# Mutations in a minibinder designed against a bacterial isochorismatase family protein

The target is a bacterial isochorismatase family protein.

Target sequence: MSRTALLVIDVQNDYFPQGKMALFGAEQALKHINRLEADFIKNAQPIIYIQHSAKQAQATFFEEGTEGAELHAGLQINQDPIIIEKHYPNSFFETNLKQVLDQLKVERLVISGMMTHMCVDATSRAAAELD

Starting binder sequence: GDLAYRFTVNGETLEIPVRDVLLLVMEVGPRRRDPDGERIYELRMRFRLADGSRVDVVAIARDSDFRDEDFNFENARLERVER

Modelled complex:
């Protein structure tokens, strides 16, 4: 049986209205992400949340320890979530994402989240790591 | 220029500006090697655009395609266009 994981990247408060880097349509994008979440929950497939924290002091957005860096409350996060913190655009760089995917025996990766070009970077690395 | 996803489909360019993209869902296919030994993989990209339209593109991606913020996929096909 093929195991598929959903990777939800950087759905955090600074990308939403009143955040430091608000994106056009963030709330509408969240609705679509919620449908992906519901599908994966229904099919008992794992969901992994990537949370970006900027290490640099006085970062423009996603500053470590701020409300802006918190995962958005509209995510359908269950009681025992898999959350991976990253500090660079590539979600695999200096994180345990590969180890988590290996432990879950993930064979396919469905990637969504914010901002769209960051998802492309993560996807390139995911393809290499899932070999 | 503006940041965009650019695909070559049957010799013609399809351009999707990042500013038009509400959501992108990507499925990463099995990795294989081309005749020159480079790692390639099928990448299915499902765009939901701000105007409500959907565009699904399947591209053959190379690791080198992700070196810059420009996203150019020279070997692609359209799978869905819905307005």
């Amino acid at each position: 049986m093929s195991r598929t994981a959903l990777l939800v990247i950087d759905v955090q408060n600074d990308y939403f209205p009143q955040g430091k880097m608000a994106l056009f349509g963030a709330e509408q994008a969240l609705k679509h992400i919620n449908r992906l979440e519901a599908d994966f929950i229904k099919n008992a497939q794992p969901i992994i949340y990537i949370q970006h924290s900027a290490k640099q002091a006085q970062a423009t957005f996603f500053e470590e320890g701020t409300e802006g860096a918190e995962l958005h409350a509209g995510l359908q996060i269950n009681q025992d979530p898999i959350i991976i913190e990253k500090h660079y655009p590539n979600s695999f760089f200096e994180t345990n994402l590969k180890q988590v995917l290996d432990q879950l025996k993930v064979e396919r990766l469905v990637i969504s989240g914010m901002m769209t070009h960051m998802c492309v970077d993560a996807t390139s690395r995911a393809a290499a790591e899932l070999d | 220029g503006d940041l965009a996803y650019r695909f070559t489909v049957n010799g013609e360019t399809l351009e999707i500006p990042v500013r038009d993209v509400l959501l992108l869902v990507m499925e990463v296919g099995p990795r294989r090697r081309d005749p020159d030994g480079e790692r390639i993989y099928e990448l299915r990209m499902r765009f939901r655009l701000a105007d409500g339209s959907r565009v699904d593109v399947v591209a053959i991606a190379r690791d080198s395609d992700f070196r810059d913020e420009d996203f150019n996929f020279e070997n692609a096909r359209l799978e869905r266009v819905e307005r």

All structures and binding effects described here come from computer prediction, not from laboratory measurement.

Design 1. V21L and E27K change a binder loop valine that rests on target T116 and a strand glutamate that lies against target V110 and forms a salt bridge with R108. The variant's predicted affinity seems far lower than that of the parent sequence, which is retained. No reliable bound arrangement emerges. A lysine facing an arginine could turn attraction into repulsion, although the effect of V21L cannot be separated out.

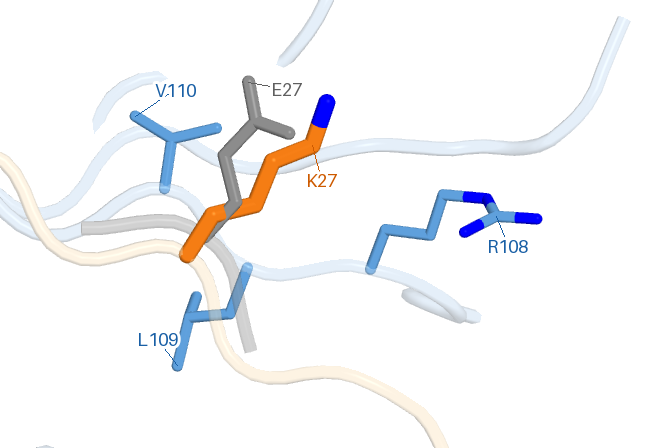
E27K is shown with target R108, L109 and V110, with the old side chain in gray, the new one in orange and target residues in blue. In every panel, a dashed line is a polar contact in that particular model; the text goes by what most predictions agree on, which may be fewer bonds.

Design 2. A50K lengthens a binder loop residue that only grazes target F24. Under A50K, predicted binding is better, and the variant becomes the parent sequence. The lysine packs on F24, while binder R31 loses its salt bridge with target D131. The long hydrocarbon stem of lysine probably covers an aromatic surface that alanine can hardly reach.

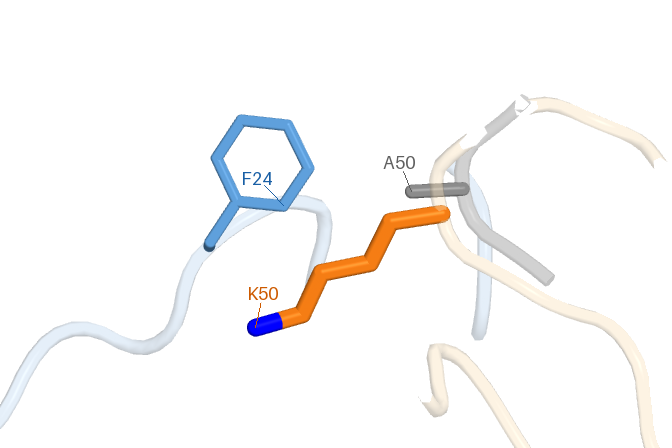
A50K is shown with target F24.

Design 3. V21F places an aromatic ring where the binder's valine packs on target T116. The model estimates that V21F diminishes binding, so it is dropped. The phenylalanine only brushes T116, and new contacts from binder F66 to target A128 and from binder D70 to target R125 do not compensate. The ring may be too bulky for this loop position.

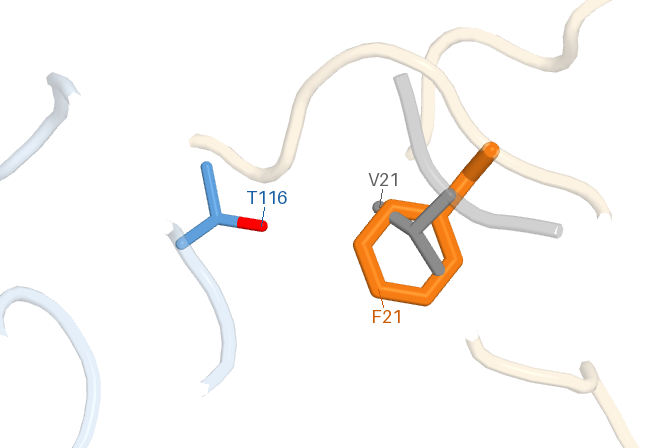
V21F is shown with target T116.

Design 4. Y5L and L24Y alter two binder strand residues that lie against target T116. Y5 also packs on and hydrogen-bonds to target D121, and L24 makes a backbone hydrogen bond to target S112. The mutations are predicted to compromise affinity severely, and neither is kept. Y24 lies along target I111, S112 and G113, pairing its backbone with G113, while L5 has no lasting contact. Leucine may lack the reach of a ring at position 5, or tyrosine may shift the strand at position 24.

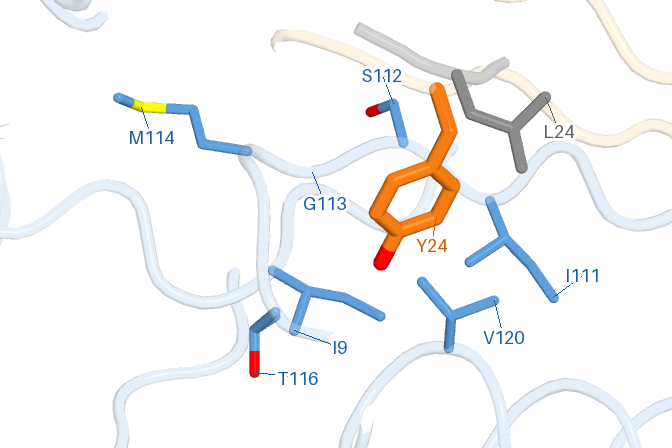
L24Y is shown with target residues including I111, S112, G113 and T116.

Design 5. L23I and G29M replace a binder strand leucine that packs on target helix residues H32 and I33, and a loop glycine that skims target E107 and R108. The variant is predicted to bind less avidly than the parent sequence and is set aside. I23 keeps both helix contacts and adds target A29, and M29 packs on R108, so the contacts do not explain the loss. One possibility is that the loop needs the backbone freedom of glycine.

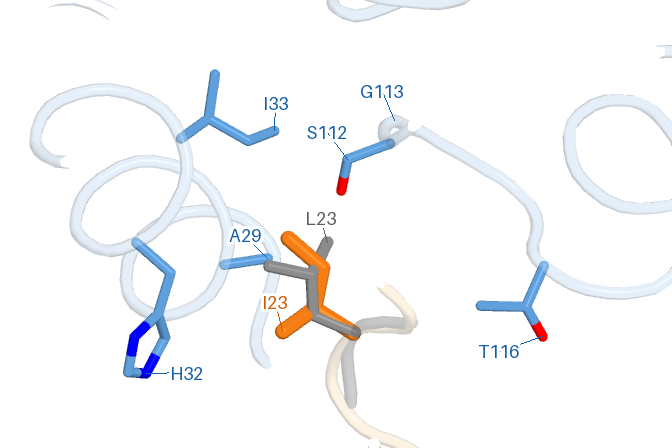
L23I is shown with target residues including A29, H32 and I33.

Design 6. R31L removes a binder loop arginine that hydrogen-bonds to the backbone of target A128. Introducing R31L is expected to leave binding about the same, and the parent sequence stands. The leucine packs on target D131, and binder R48 loses a hydrogen bond to target H32. Positive charge appears dispensable at position 31, perhaps because packing can substitute for the polar contact.

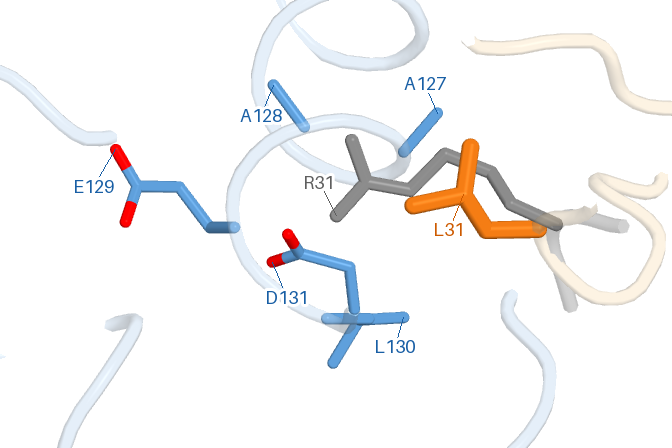
R31L is shown with target A127 through D131.

Design 7. L3Y enlarges a binder loop residue that is only just in contact with target H117. The variant's predicted affinity seems about equal to that of the parent sequence, and it is not adopted. The tyrosine finds no stable partner on the target, which suggests that the original contact contributes little.

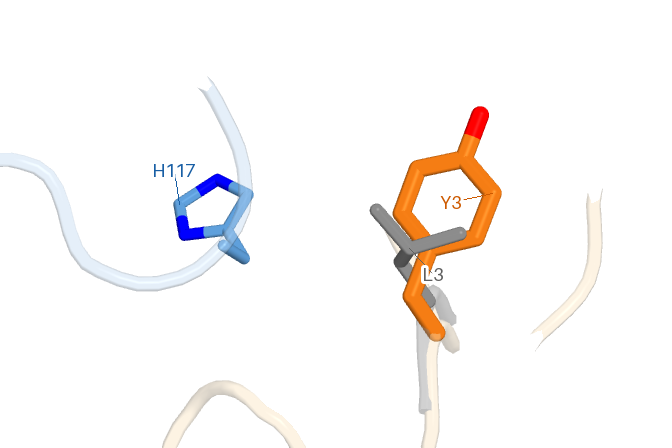
L3Y is shown with target H117.

Design 8. V21L and F71H change the binder valine against target T116 and a strand phenylalanine that packs on target H117 and D121. Under these mutations, modelled binding is worse, and both are discarded. L21 still packs on T116, while H71 trades its packing for a hydrogen bond to D121. Elsewhere, binder R31 regains its salt bridge with target D131, and binder R48 no longer bonds to target H32 or sits near target R35. A polar ring may be a poor substitute for a nonpolar one, but V21L could also contribute.

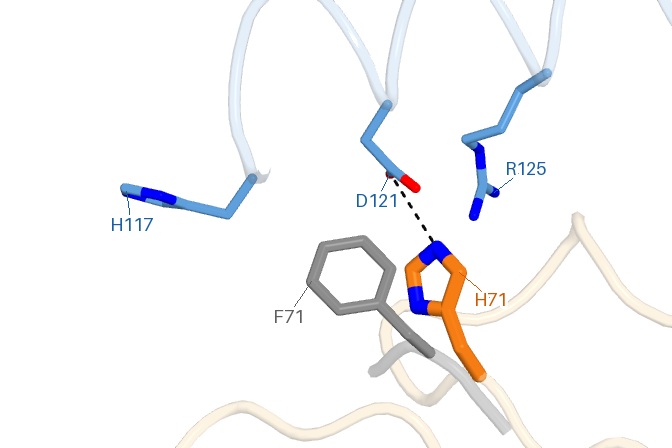
F71H is shown with target H117, D121 and R125.

Design 9. M26L alters a binder strand residue that pairs its backbone with target I111 and packs on target S124. The model estimates that M26L boosts binding, and the variant becomes the parent sequence. The leucine preserves the backbone pairing and packs on target I111, C119, V120 and T123. Its branched, less flexible side chain probably fits this largely nonpolar space between strand and helix more snugly than methionine does.

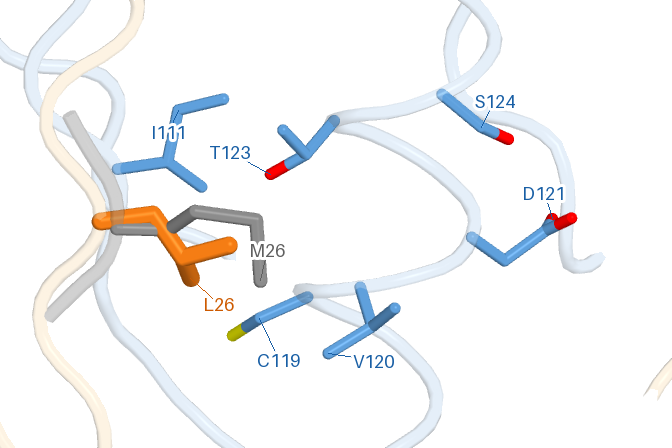
M26L is shown with target residues including I111, C119, V120 and T123.

Design 10. V28A and P30A trim two binder residues. V28 pairs its backbone with target L109 and packs on T123, while P30 rests on target R108. The mutations are predicted to compromise affinity and are not carried forward. A28 only grazes R108, L109 and T123, and A30 has no persistent contact, although binder E27 recovers its salt bridge with R108. Reduced packing and a loosened end to the paired strands are plausible causes.

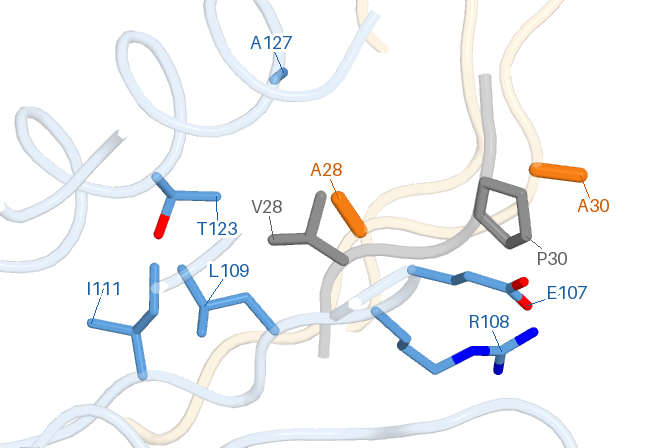
V28A and P30A are shown with target residues including R108, L109 and T123.

Design 11. E27V and R31E replace two charged binder residues. In the parent sequence, E27 packs on target V110, while R31 packs on and hydrogen-bonds to target A127 and A128 and forms a salt bridge with D131. The variant is predicted to bind far less avidly and is dropped. The model finds no dependable placement on the target. Since leucine is tolerated at position 31, repulsion between E31 and D131 is a likelier cause than loss of the arginine. The missing glutamate at position 27, a feature shared with design 1, may matter as well.

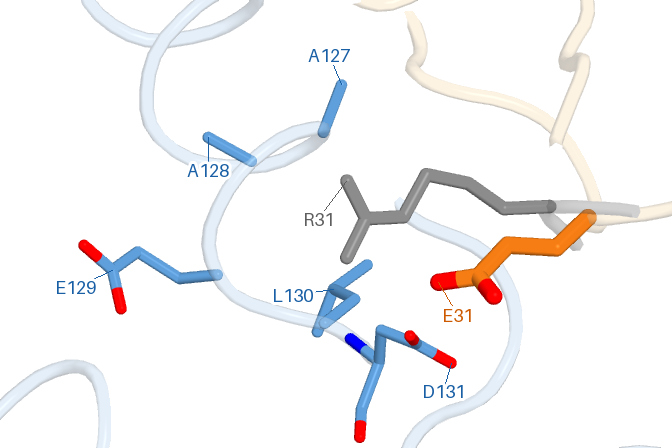
R31E, with the variant laid onto the earlier design's pose, is shown with target A127 through D131.

Design 12. L3F and V25Q change the binder leucine that now packs on target H117 and a strand valine that packs on target L36. Introducing them is expected to lower binding, so the parent sequence stands. F3 has no lasting contact, while Q25 lies against target L36 and V110. An aromatic residue at position 3 is harmless in design 7, so the likelier cost is placing a polar amide among nonpolar side chains.

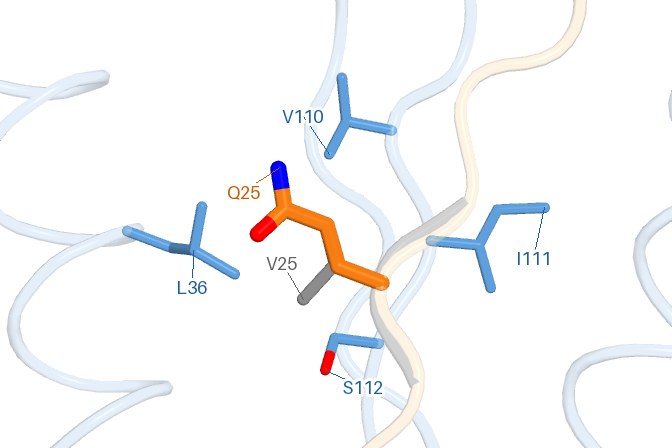
V25Q is shown with target L36, V110, I111 and S112.

Design 13. Y5F and R48F put phenylalanine at two binder strand positions. Y5 packs on target T116 and V120 and hydrogen-bonds to the T116 backbone, and R48 packs on target H32. The variant's predicted affinity seems higher, and it becomes the parent sequence. Both rings keep the old packing partners, though the hydrogen bond is gone. Binder V18, L23 and V25 gain contacts with target T116, G113 and S112, respectively, while binder L3, L26 and R31 lose some of theirs. The ring may matter more than the hydroxyl at position 5, and F48 removes a positive charge that lies near target R35 in some earlier structures. Neither mutation can be credited alone.

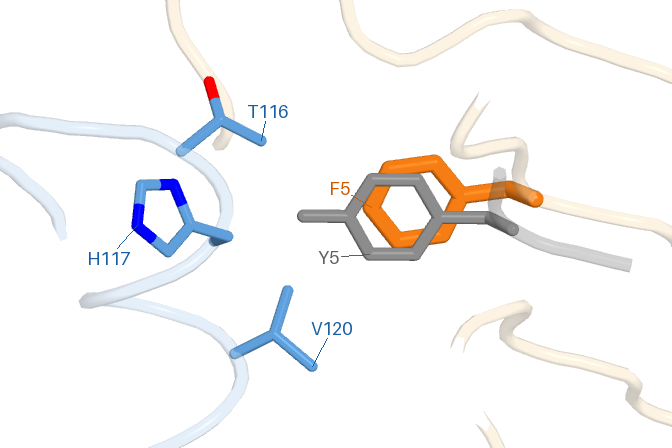
Y5F is shown with target T116, H117 and V120.

Design 14. F71L shrinks a binder residue that now packs on target V120. Under F71L, predicted binding is essentially unaffected, and the parent sequence is retained. The leucine also packs on V120. Taken with design 8, this suggests that nonpolar character matters more here than a ring.

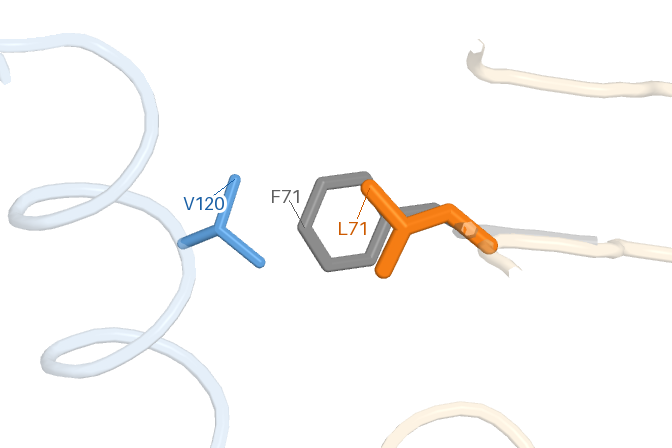
F71L is shown with target V120.

Design 15. D2E and P30L change a binder loop aspartate with no regular target partner and the proline resting on target R108. The model estimates that the pair diminishes binding, and it is discarded. E2 remains unengaged, and L30 only brushes R108. Binder R31 exchanges its hydrogen bond to target E107 for interactions with A127 and D131, and binder R39 leaves A127. Proline may hold this loop in a useful shape, which would also fit design 10, although neither design isolates it.

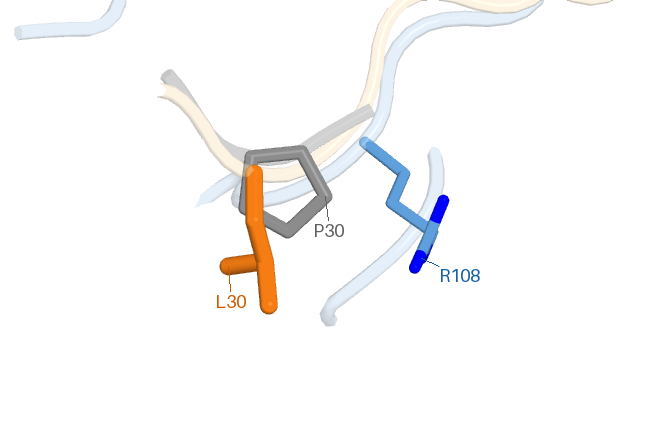
P30L is shown with target R108.

Design 16. R80Y replaces a binder strand arginine that makes no sustained contact with the target. The mutation is predicted to spare affinity and is not adopted. The tyrosine is equally unengaged, so the position probably lies outside the interface.

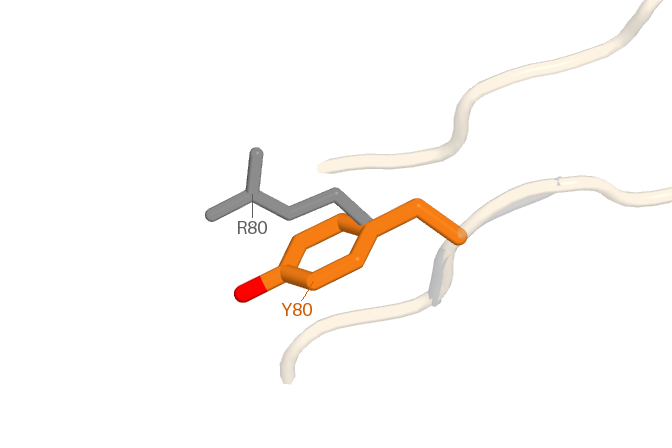
R80Y is shown with no target residue near enough to be drawn.

Design 17. V21I and V57I each add a carbon to a binder valine. V21 packs on target T116, and V57 has no stable target contact. The variant is predicted to bind about as well as the parent sequence, which stays in place. I21 only grazes T116, and I57 stays clear of the target. Because this weakened contact is tolerated, the penalty for V21F more plausibly reflects bulk than lost packing.

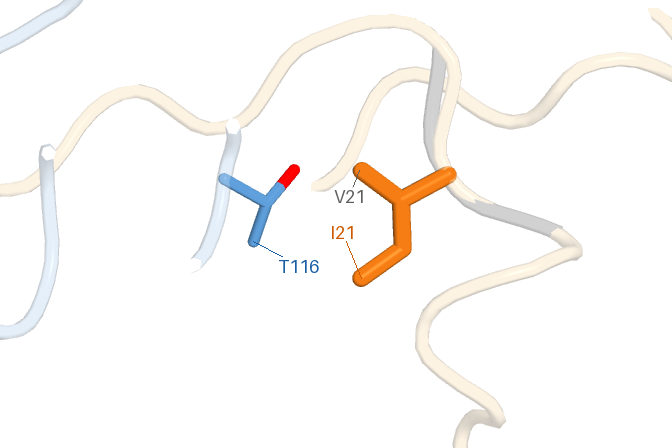
V21I is shown with target T116.

Design 18. G29P stiffens the binder loop at the glycine that skims target R108. Introducing G29P is expected to lower binding, and it is not kept. The proline makes only glancing contact with target E107 and R108. Binder E27 gains packing on R108 as P30 loses it, R31 gives up its bond to E107, and the salt bridge with target D131 passes from binder R33 to R31. As design 5 also suggests, the loop may need a conformation that glycine adopts most easily.

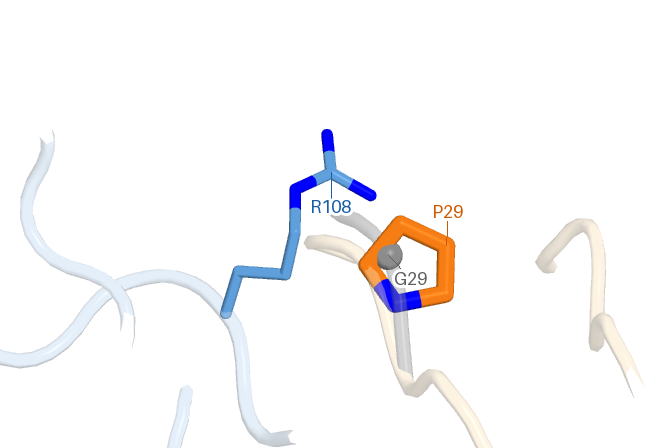
G29P is shown with target R108.

The best binder is design 13, which carries Y5F, M26L, R48F and A50K. It is predicted to bind far better than the starting sequence, and its interface is modelled with confidence.

Final binder sequence: GDLAFRFTVNGETLEIPVRDVLLLVLEVGPRRRDPDGERIYELRMRFFLKDGSRVDVVAIARDSDFRDEDFNFENARLERVER

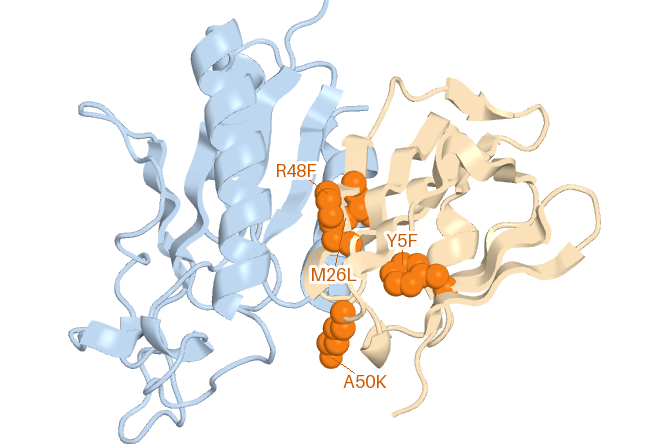
The final complex is shown with the target in pale blue, the binder in pale orange and the side chains that differ from the start as orange spheres.

The predictions favor a binder strand, residues 22 to 28, that runs along target L109 to S112 and holds on through backbone hydrogen bonds. Its side chains are mostly aliphatic: L22, L23 and V25 meet the target helix spanning Q28 to L36, L24 covers target T116, and V28 reaches target T123 and A127. Leucine is preferred to methionine at position 26, against target C119 and T123. The charged exception is E27, opposite target R108, and the strand is best followed by G29 and P30.

Around this strand, the predictions favor phenylalanine at binder positions 5 and 48, tested only together, against target T116 and V120 and against target H32, respectively. They also favor lysine at position 50 over target F24, valine or isoleucine at 21, and phenylalanine or leucine at 71. Positions 3, 57 and 80 tolerate the changes tried.

The clearest things to avoid are an aromatic ring at binder position 21 and proline at 29. Evidence from paired mutations also argues against positive charge facing target R108, negative charge facing target D131, polar residues at binder positions 25 and 71, trimming V28 and P30, and combining Y5L with L24Y.